Interviewer: How does a nanobody grip a site where helices meet strands, and oily side chains lie among polar and charged ones? Here that surface belongs to antibiotic biosynthesis monooxygenase.

The target sequence: MAAFVQIIEYRTSKPDEVAALTEEFRKAREAAGDGEAPVRATTGQDRDDPGRFLSIVEFASYEAAMENSNRADTTEFAQKMMALCDGETKFHNLDVTQSMEYTR

The starting nanobody: QLQLVESGGGLVQAGGSLRLSCTASGRPEYMGWFRQGPGKEREFVASINAQFWFTYYADSVKGRFTISRDNAKNTLYLQMNSLKSEDTAVYYCAKGKNILSKDGLLYYDVVDVWGKGTRVTVSS

Here is the predicted structure of the unmutated complex.
């Protein structure tokens, strides 16, 4: 269950390359099987601004998020992502105050 | 009401070392050091982004200064080695907005909280 959420807002004209890079990173992290990983990551394209994307990354805790951020492979991934993005990247770091699951 | 408090400044001989500390009252993610020498404008020294652990250094200090952060103590450090007289300045801890420019640098206009500064004097 996630207690900390990061939202990353970015623009890209190369969404297929971003998706491929992200999938490569996820697979490498799973193969290594070490350290903290996100509980879930969801990326969406803004319907009103198709060049704009939000990645919603959920962590078990703030400490798990910081451990993930402190890894060299996370830094390398972020550098490659920045090369595929246009302009500034904005971050939101959220302590979860409510989490609800709807089944069906 | 984030507050940043610097410490560790002082008088040091050229070629010497000094470690600056900056304690934050909150948990800022994007931090750095700036400095202002006599008669000069405040200039960027180094930054660290805890989100991706990016570190950046001004060319004038690269290889001599190391920025680091202790997340448990909520403290930012600047290890300054091989000090030169031109490193004489008031050093300011800074917190940036949660905006990462494409080049990763902490620009002056992105800073939203400043410390009060700590003086470093390098004597020959």
């Amino acid at each position: 269950m996630a207690a900390f959420v990061q939202i990353i807002e970015y623009r890209t004209s190369k969404p297929d390359e971003v998706a491929a890079l992200t999938e490569e990173f996820r697979k490498a992290r799973e193969a290594a099987g070490d350290g903290e990983a996100p509980v879930r990551a969801t990326t969406g394209q803004d319907r009103d601004d198709p060049g704009r994307f939000l990645s919603i990354v959920e962590f078990a805790s703030y400490e798990a998020a910081m451990e993930n951020s402190n890894r060299a492979d996370t830094t390398e991934f972020a550098q490659k992502m920045m090369a595929l993005c246009d302009g500034e990247t904005k971050f939101h770091n959220l302590d979860v105050t409510q989490s609800m699951e709807y089944t069906r | 009401q984030l507050q940043l408090v610097e410490s560790g400044g002082g008088l040091v001989q050229a070629g010497g070392s000094l470690r600056l500390s900056c304690t934050a009252s909150g948990r800022p993610e994007y931090m750095g050091w700036f400095r202002q020498g006599p008669g000069k404008e405040r200039e960027f020294v180094a930054s660290i982004n805890a989100q991706f652990w990016f570190t950046y250094y001004a060319d004038s200090v690269k290889g001599r200064f190391t920025i680091s952060r202790d997340n448990a103590k909520n403290t930012l450090y600047l290890q300054m080695n091989s000090l030169k007289s031109e490193d004489t300045a008031v050093y300011y801890c800074a917190k940036g907005k949660n905006i990462l420019s494409k080049d990763g640098l902490l620009y002056y206009d992105v800073v939203d909280v400043w410390g009060k500064g700590t003086r470093v004097t390098v004597s020959s």

Designer: It has to cover the oily parts without depriving polar groups of hydrogen-bond partners. In this ranked series of variants, both the structures and the binding changes are computed, not measured. Numbering runs sequentially along each chain, with no antibody scheme.

Interviewer: The first candidate pairs E29F, in the binder's CDR1 loop, with F54K in CDR2. The start has no reliable placement on the target, so the old contacts are unknown. True or false: the two designs are predicted to bind about equally?

Designer: False; predicted binding is worse. This candidate cannot be placed reliably either, so contacts offer no explanation. The start stays.

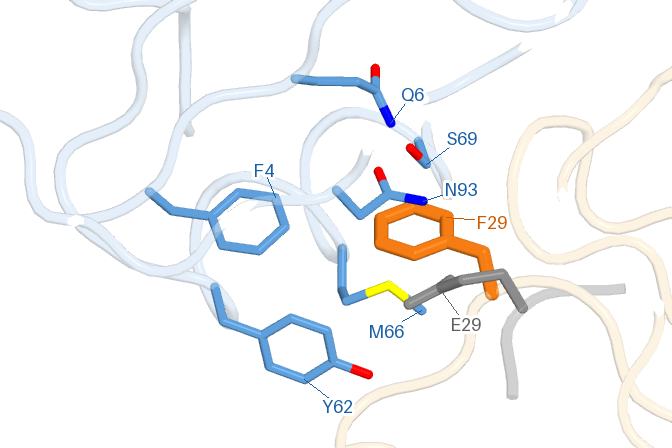
E29F near target Y62, M66 and N93, with the old side chain gray, the new one orange and target residues blue. Throughout, dashed lines are the polar contacts of just the one model drawn; only those that persist from model to model count as bonds in the text.

Interviewer: Does N98S, in CDR3, make the modelled binding weaker?

Designer: Yes, weaker. Serine is shorter and still polar, but with the pose unsettled, the cause is unclear.

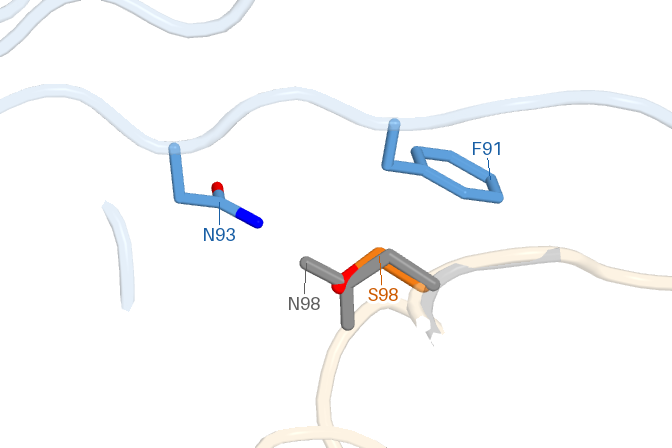
N98S beside target F91 and N93.

Interviewer: Does L100F, also in CDR3, give better predicted affinity than the start has?

Designer: No, poorer predicted affinity. The ring adds bulk, though no trustworthy pose shows where it goes.

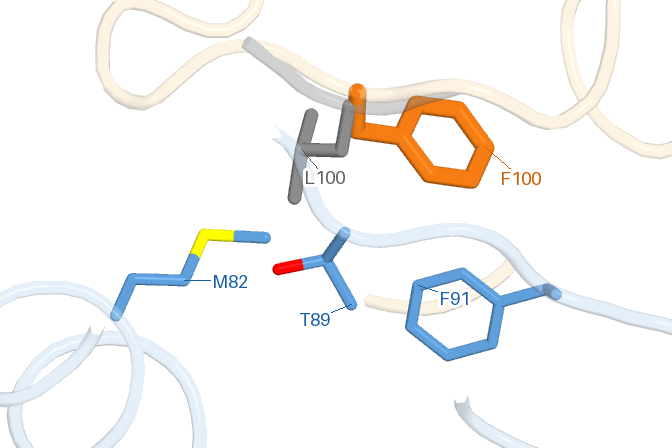
L100F with target M82, T89 and F91.

Interviewer: Suppose someone swaps in F54Q and N98G. Is that an upgrade?

Designer: No, a predicted downgrade. A ring is lost and CDR3 may loosen, but the placement remains uncertain and neither replacement can be blamed alone.

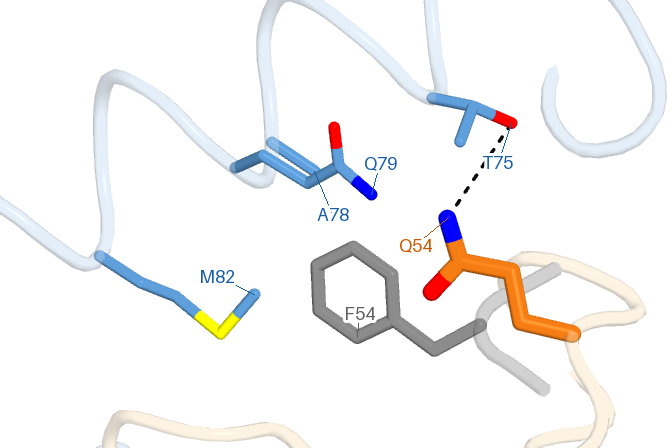
F54Q near target T75, A78, Q79 and M82.

Interviewer: Claim: E29F by itself matches the start in predicted binding. True or false?

Designer: False; it is predicted to bind better, and becomes the best design so far. There is now a credible pose, with binder F29 against target Y62, M66 and N93. A ring probably suits that largely hydrophobic patch better than a carboxylate does. The comparison also points to F54K as the liability in the first candidate.

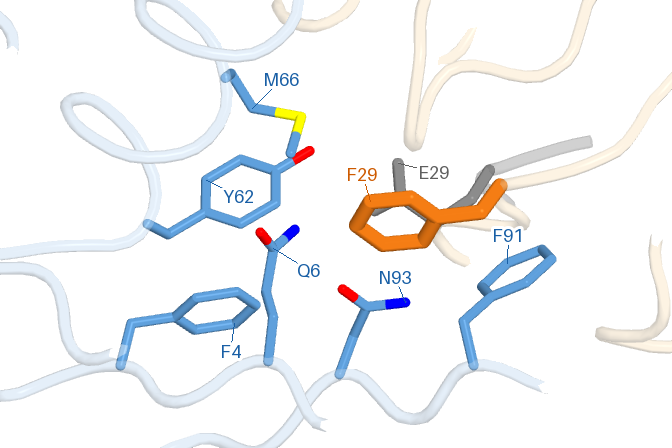
E29F among target F4, Y62, M66 and N93.

Interviewer: In that pose, binder N98 rests on target F91, and their backbones share a hydrogen bond. Would N98V weaken predicted binding?

Designer: Yes, it is modelled as far weaker, and the pose becomes unreliable. Valine branches close to the backbone and may disfavor a loop shape that asparagine supports.

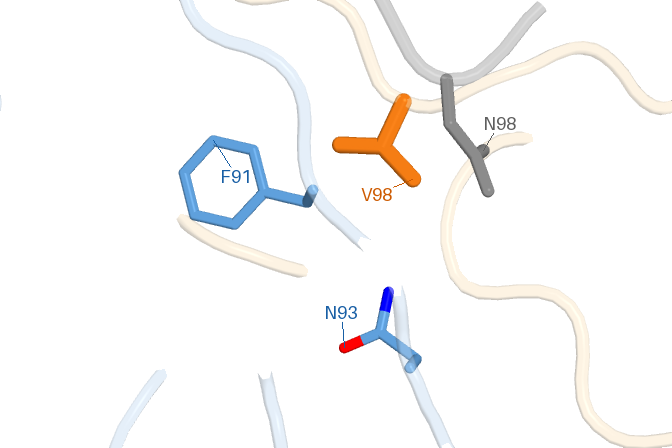
N98V next to target F91 and N93.

Interviewer: Does N98L, at that same contact with target F91, improve computed affinity over the best design so far?

Designer: No, computed affinity is far poorer, again without a dependable pose. Leucine is close to asparagine in size, so size alone seems insufficient.

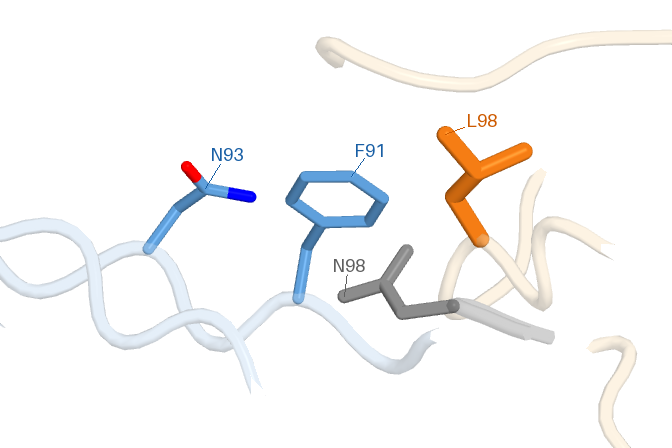
N98L alongside target F91 and N93.

Interviewer: Binder F54 lies along a target helix, against T75, A78, Q79 and M82. Would swapping in F54L be an upgrade?

Designer: No, more of a wash in the predictions, so F54 stays. Leucine keeps only the contact with target Q79. The contacts do not explain the tie, though hydrophobic character may be enough here.

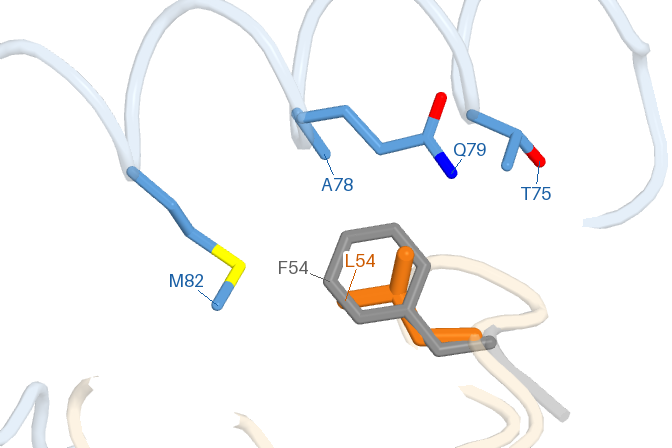
F54L with target T75, A78, Q79 and M82.

Interviewer: Binder N49, in CDR2, has no consistent partner on the target. True or false: N49F leaves predicted binding about level?

Designer: False; predicted binding is far better, and N49F is carried forward with E29F. The new ring meets target F91, while binder Q51 gains contact with target Q6. Covering an aromatic side chain on the target's strand plausibly accounts for the gain.

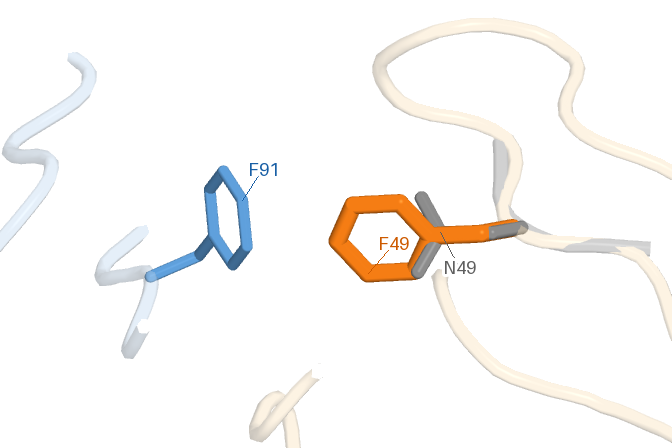
N49F and target F91.

Interviewer: Binder A50 only grazes target S69, and binder V110, in CDR3, makes no lasting contact. Do A50F and V110Y together make a weaker binder in the model?

Designer: Not weaker; stronger, in fact, as modelled, and both join the best design so far. F50 still just grazes target S69, whereas Y110 leans on target E88 and hydrogen-bonds to it. Binder W53 also gains a hydrogen bond to target N70. Tyrosine's reach and hydroxyl offer one explanation, but neither replacement appears alone, so the credit cannot be divided.

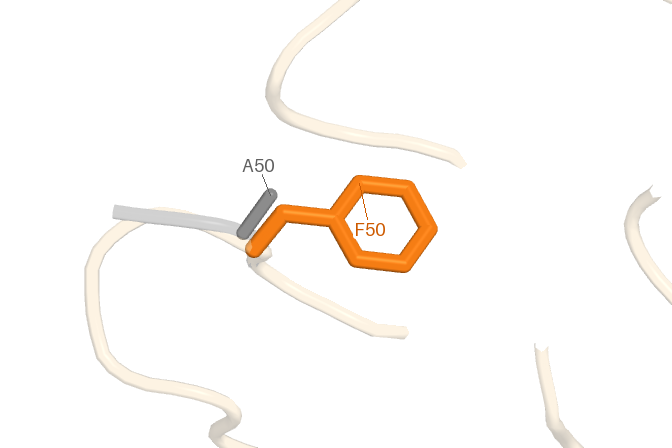
A50F, with no target residue near enough to be drawn.

Interviewer: Binder Q51 touches target Q6 and F91, hydrogen-bonds to Q6 and N93, and has a backbone hydrogen bond with S69. Binder W53 sits against target N70 and bonds to it. Do Q51R and W53G raise predicted affinity?

Designer: No, predicted affinity is far poorer. R51 keeps the bond to target Q6 and reaches F59, but loses its other partners, while G53 merely skims target S69 and T75. Binder R27 gains a salt bridge with target E63, and binder F29 reaches target F4. Those gains apparently cannot offset the disrupted CDR2 network, although either replacement could be responsible.

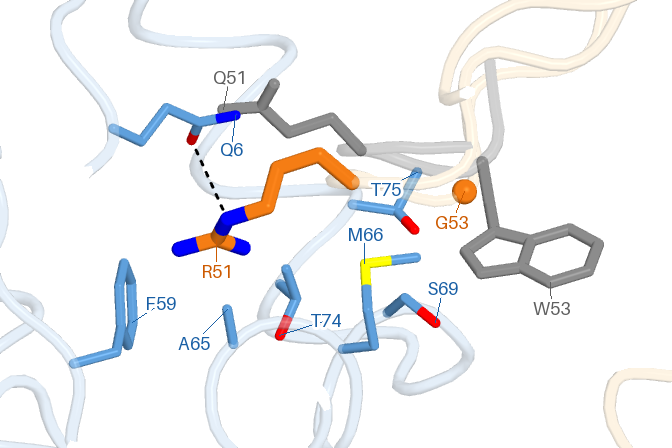
Q51R and W53G amid target Q6, F59, S69 and T75.

Interviewer: Binder F29 nestles against target Y62, M66 and N93. Suppose F29H goes in. An upgrade?

Designer: No, a computed downgrade. Histidine hydrogen-bonds to target Y62 and still touches N93, but leaves M66. Binder F52 picks up target T74, while binder Q51 loses its hold on target Q6 and F91. The smaller, more polar ring probably covers this patch less well.

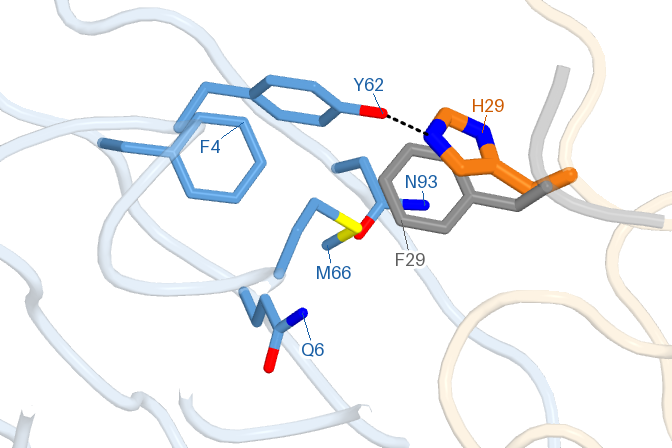
F29H near target Q6, Y62, M66 and N93.

Interviewer: Back to binder F54, on the target helix from T75 to M82. Claim: F54N and the best design so far are predicted to bind about equally. True or false?

Designer: False; the variant is expected to bind worse. Asparagine only brushes target Q79 and M82. Since leucine is tolerated and the candidates carrying lysine or glutamine fall behind, this helix face seems to prefer a nonpolar partner.

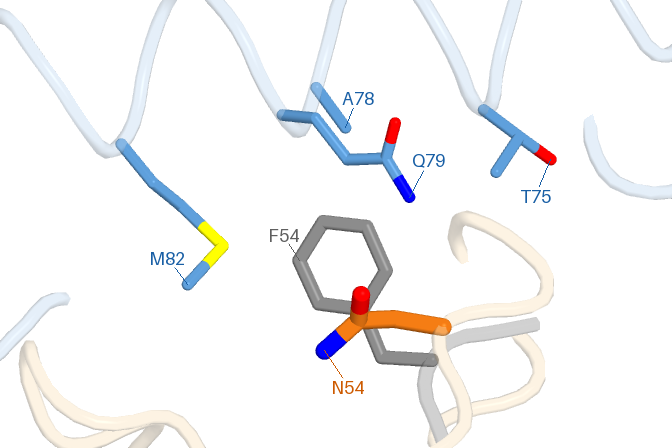
F54N beside target T75, A78, Q79 and M82.

Interviewer: Binder Q51 links target Q6, S69, F91 and N93, and binder W53 holds target N70. Would Q51Y with W53D weaken predicted binding?

Designer: Yes, the prediction is weaker binding. Y51 keeps most of glutamine's contacts, but not the hydrogen bond to target Q6, and D53 scarcely reaches target S69, N70 and T75. Binder R69 gains a hydrogen bond to target N70, while binder L100 comes off target F91. Losing tryptophan's broad ring may matter, but its effect is not isolated.

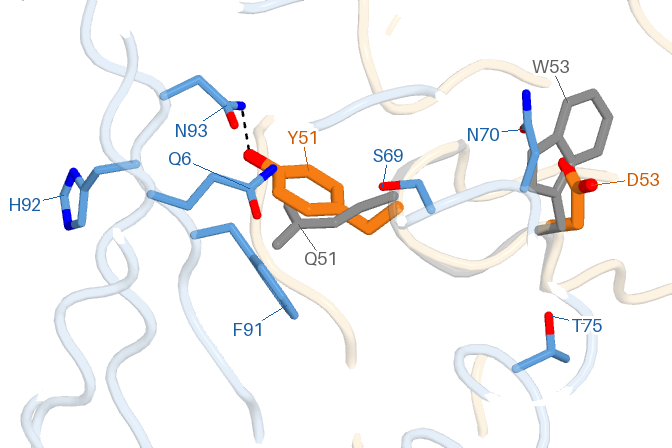
Q51Y and W53D with target Q6, S69, N70, F91 and N93.

Interviewer: Does F29L, replacing the ring that meets target Y62, M66 and N93, give better modelled affinity?

Designer: No, modelled affinity is far poorer. Leucine makes only glancing contact with target M66 and N93. Binder F52 gains target T74, but binder Q51 loses packing against target Q6 and its bond to N93, and binder W53 loses its bond to target N70. With histidine costing less, the patch appears to favor a flat ring over hydrophobicity alone.

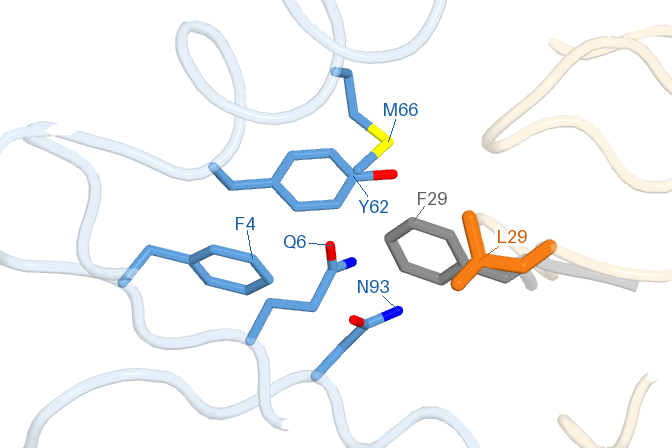
F29L among target Q6, Y62, M66 and N93.

Interviewer: Binder K102, in CDR3, hydrogen-bonds to the backbone of target M82 and C85. Would K102Y be an upgrade?

Designer: No, a predicted downgrade. Tyrosine just brushes target G87. Binder F29 gains target F4, but binder W53 parts from target N70. Lysine's flexible, positively charged tip probably suits the carbonyls exposed at the end of the target helix.

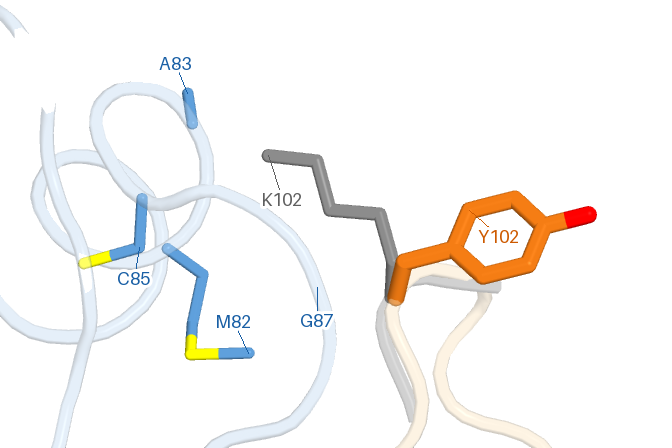
K102Y near target M82, C85 and G87.

Interviewer: Binder N98 still touches target F91 and pairs with its backbone. True or false: N98A leaves computed binding about the same?

Designer: False; computed binding is far worse. Alanine keeps both interactions, so the local contacts do not explain it. Elsewhere, binder R27, F29 and Q51 gain interactions with target E63, F4 and S69 respectively, while the hydrogen bonds from binder Q51 to target N93 and binder W53 to target N70 disappear. Every candidate that replaces N98 falls behind, suggesting that asparagine helps shape the loop.

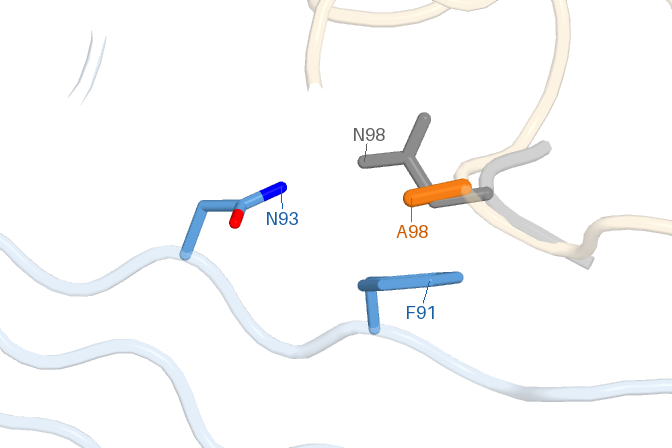
N98A with target F91 and N93.

Interviewer: Binder F50 skims target S69, while binder K102 bonds to the target backbone at M82 and C85. Do F50H and K102T make predicted binding weaker?

Designer: Yes, far weaker in the model. H50 settles against target M66, and T102 against target G87, without lysine's hydrogen bonds. Binder F52 gains target T74, but binder Q51 loses packing on target Q6 and its bonds with S69 and N93. Threonine may be too short and histidine may shift CDR2; their effects cannot be separated.

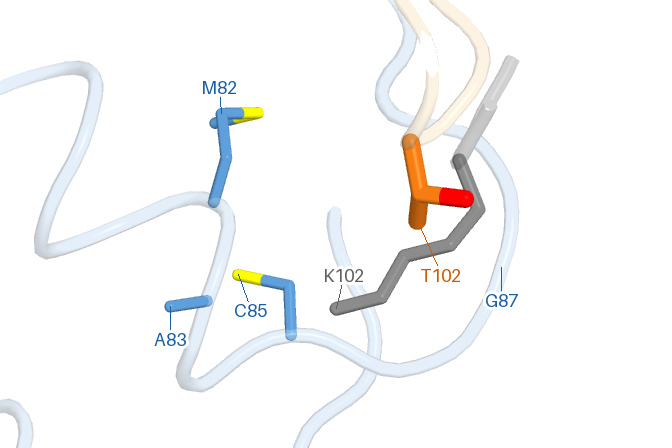
K102T beside target M82, C85 and G87.

Interviewer: Which design ranks highest overall?

Designer: The one carrying E29F, N49F, A50F and V110Y. It is predicted to bind far better than the start, with a confidently modelled interface.

Its sequence: QLQLVESGGGLVQAGGSLRLSCTASGRPFYMGWFRQGPGKEREFVASIFFQFWFTYYADSVKGRFTISRDNAKNTLYLQMNSLKSEDTAVYYCAKGKNILSKDGLLYYDYVDVWGKGTRVTVSS

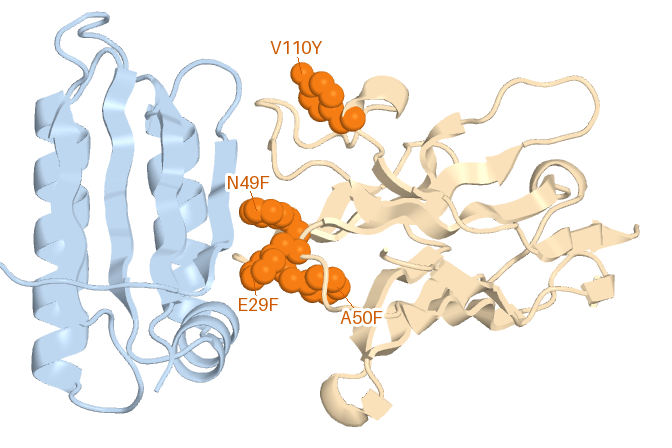
The whole final complex, with the target pale blue, the binder pale orange and side chains that differ from the start as orange spheres.

Interviewer: So what does this target want from a binder?

Designer: The predictions favor phenylalanine at binder 29, against target Y62 and M66, and at binder 49, against target F91. Along the target helix, they favor a hydrophobic side chain at binder 54, either phenylalanine or leucine. In CDR3, binder N98 and L100 pair backbone to backbone with target F91 and T89, while binder K102 reaches the helix end.

They also favor keeping binder Q51 and W53 for hydrogen bonds to target Q6, N93 and N70, and binder F50 with Y110, the latter bonding to target E88, though that evidence comes only from paired replacements. They argue against losing the ring at binder 29, putting polar or charged groups at 54, trading away lysine at 102, or replacing asparagine at 98, even when its visible contacts survive.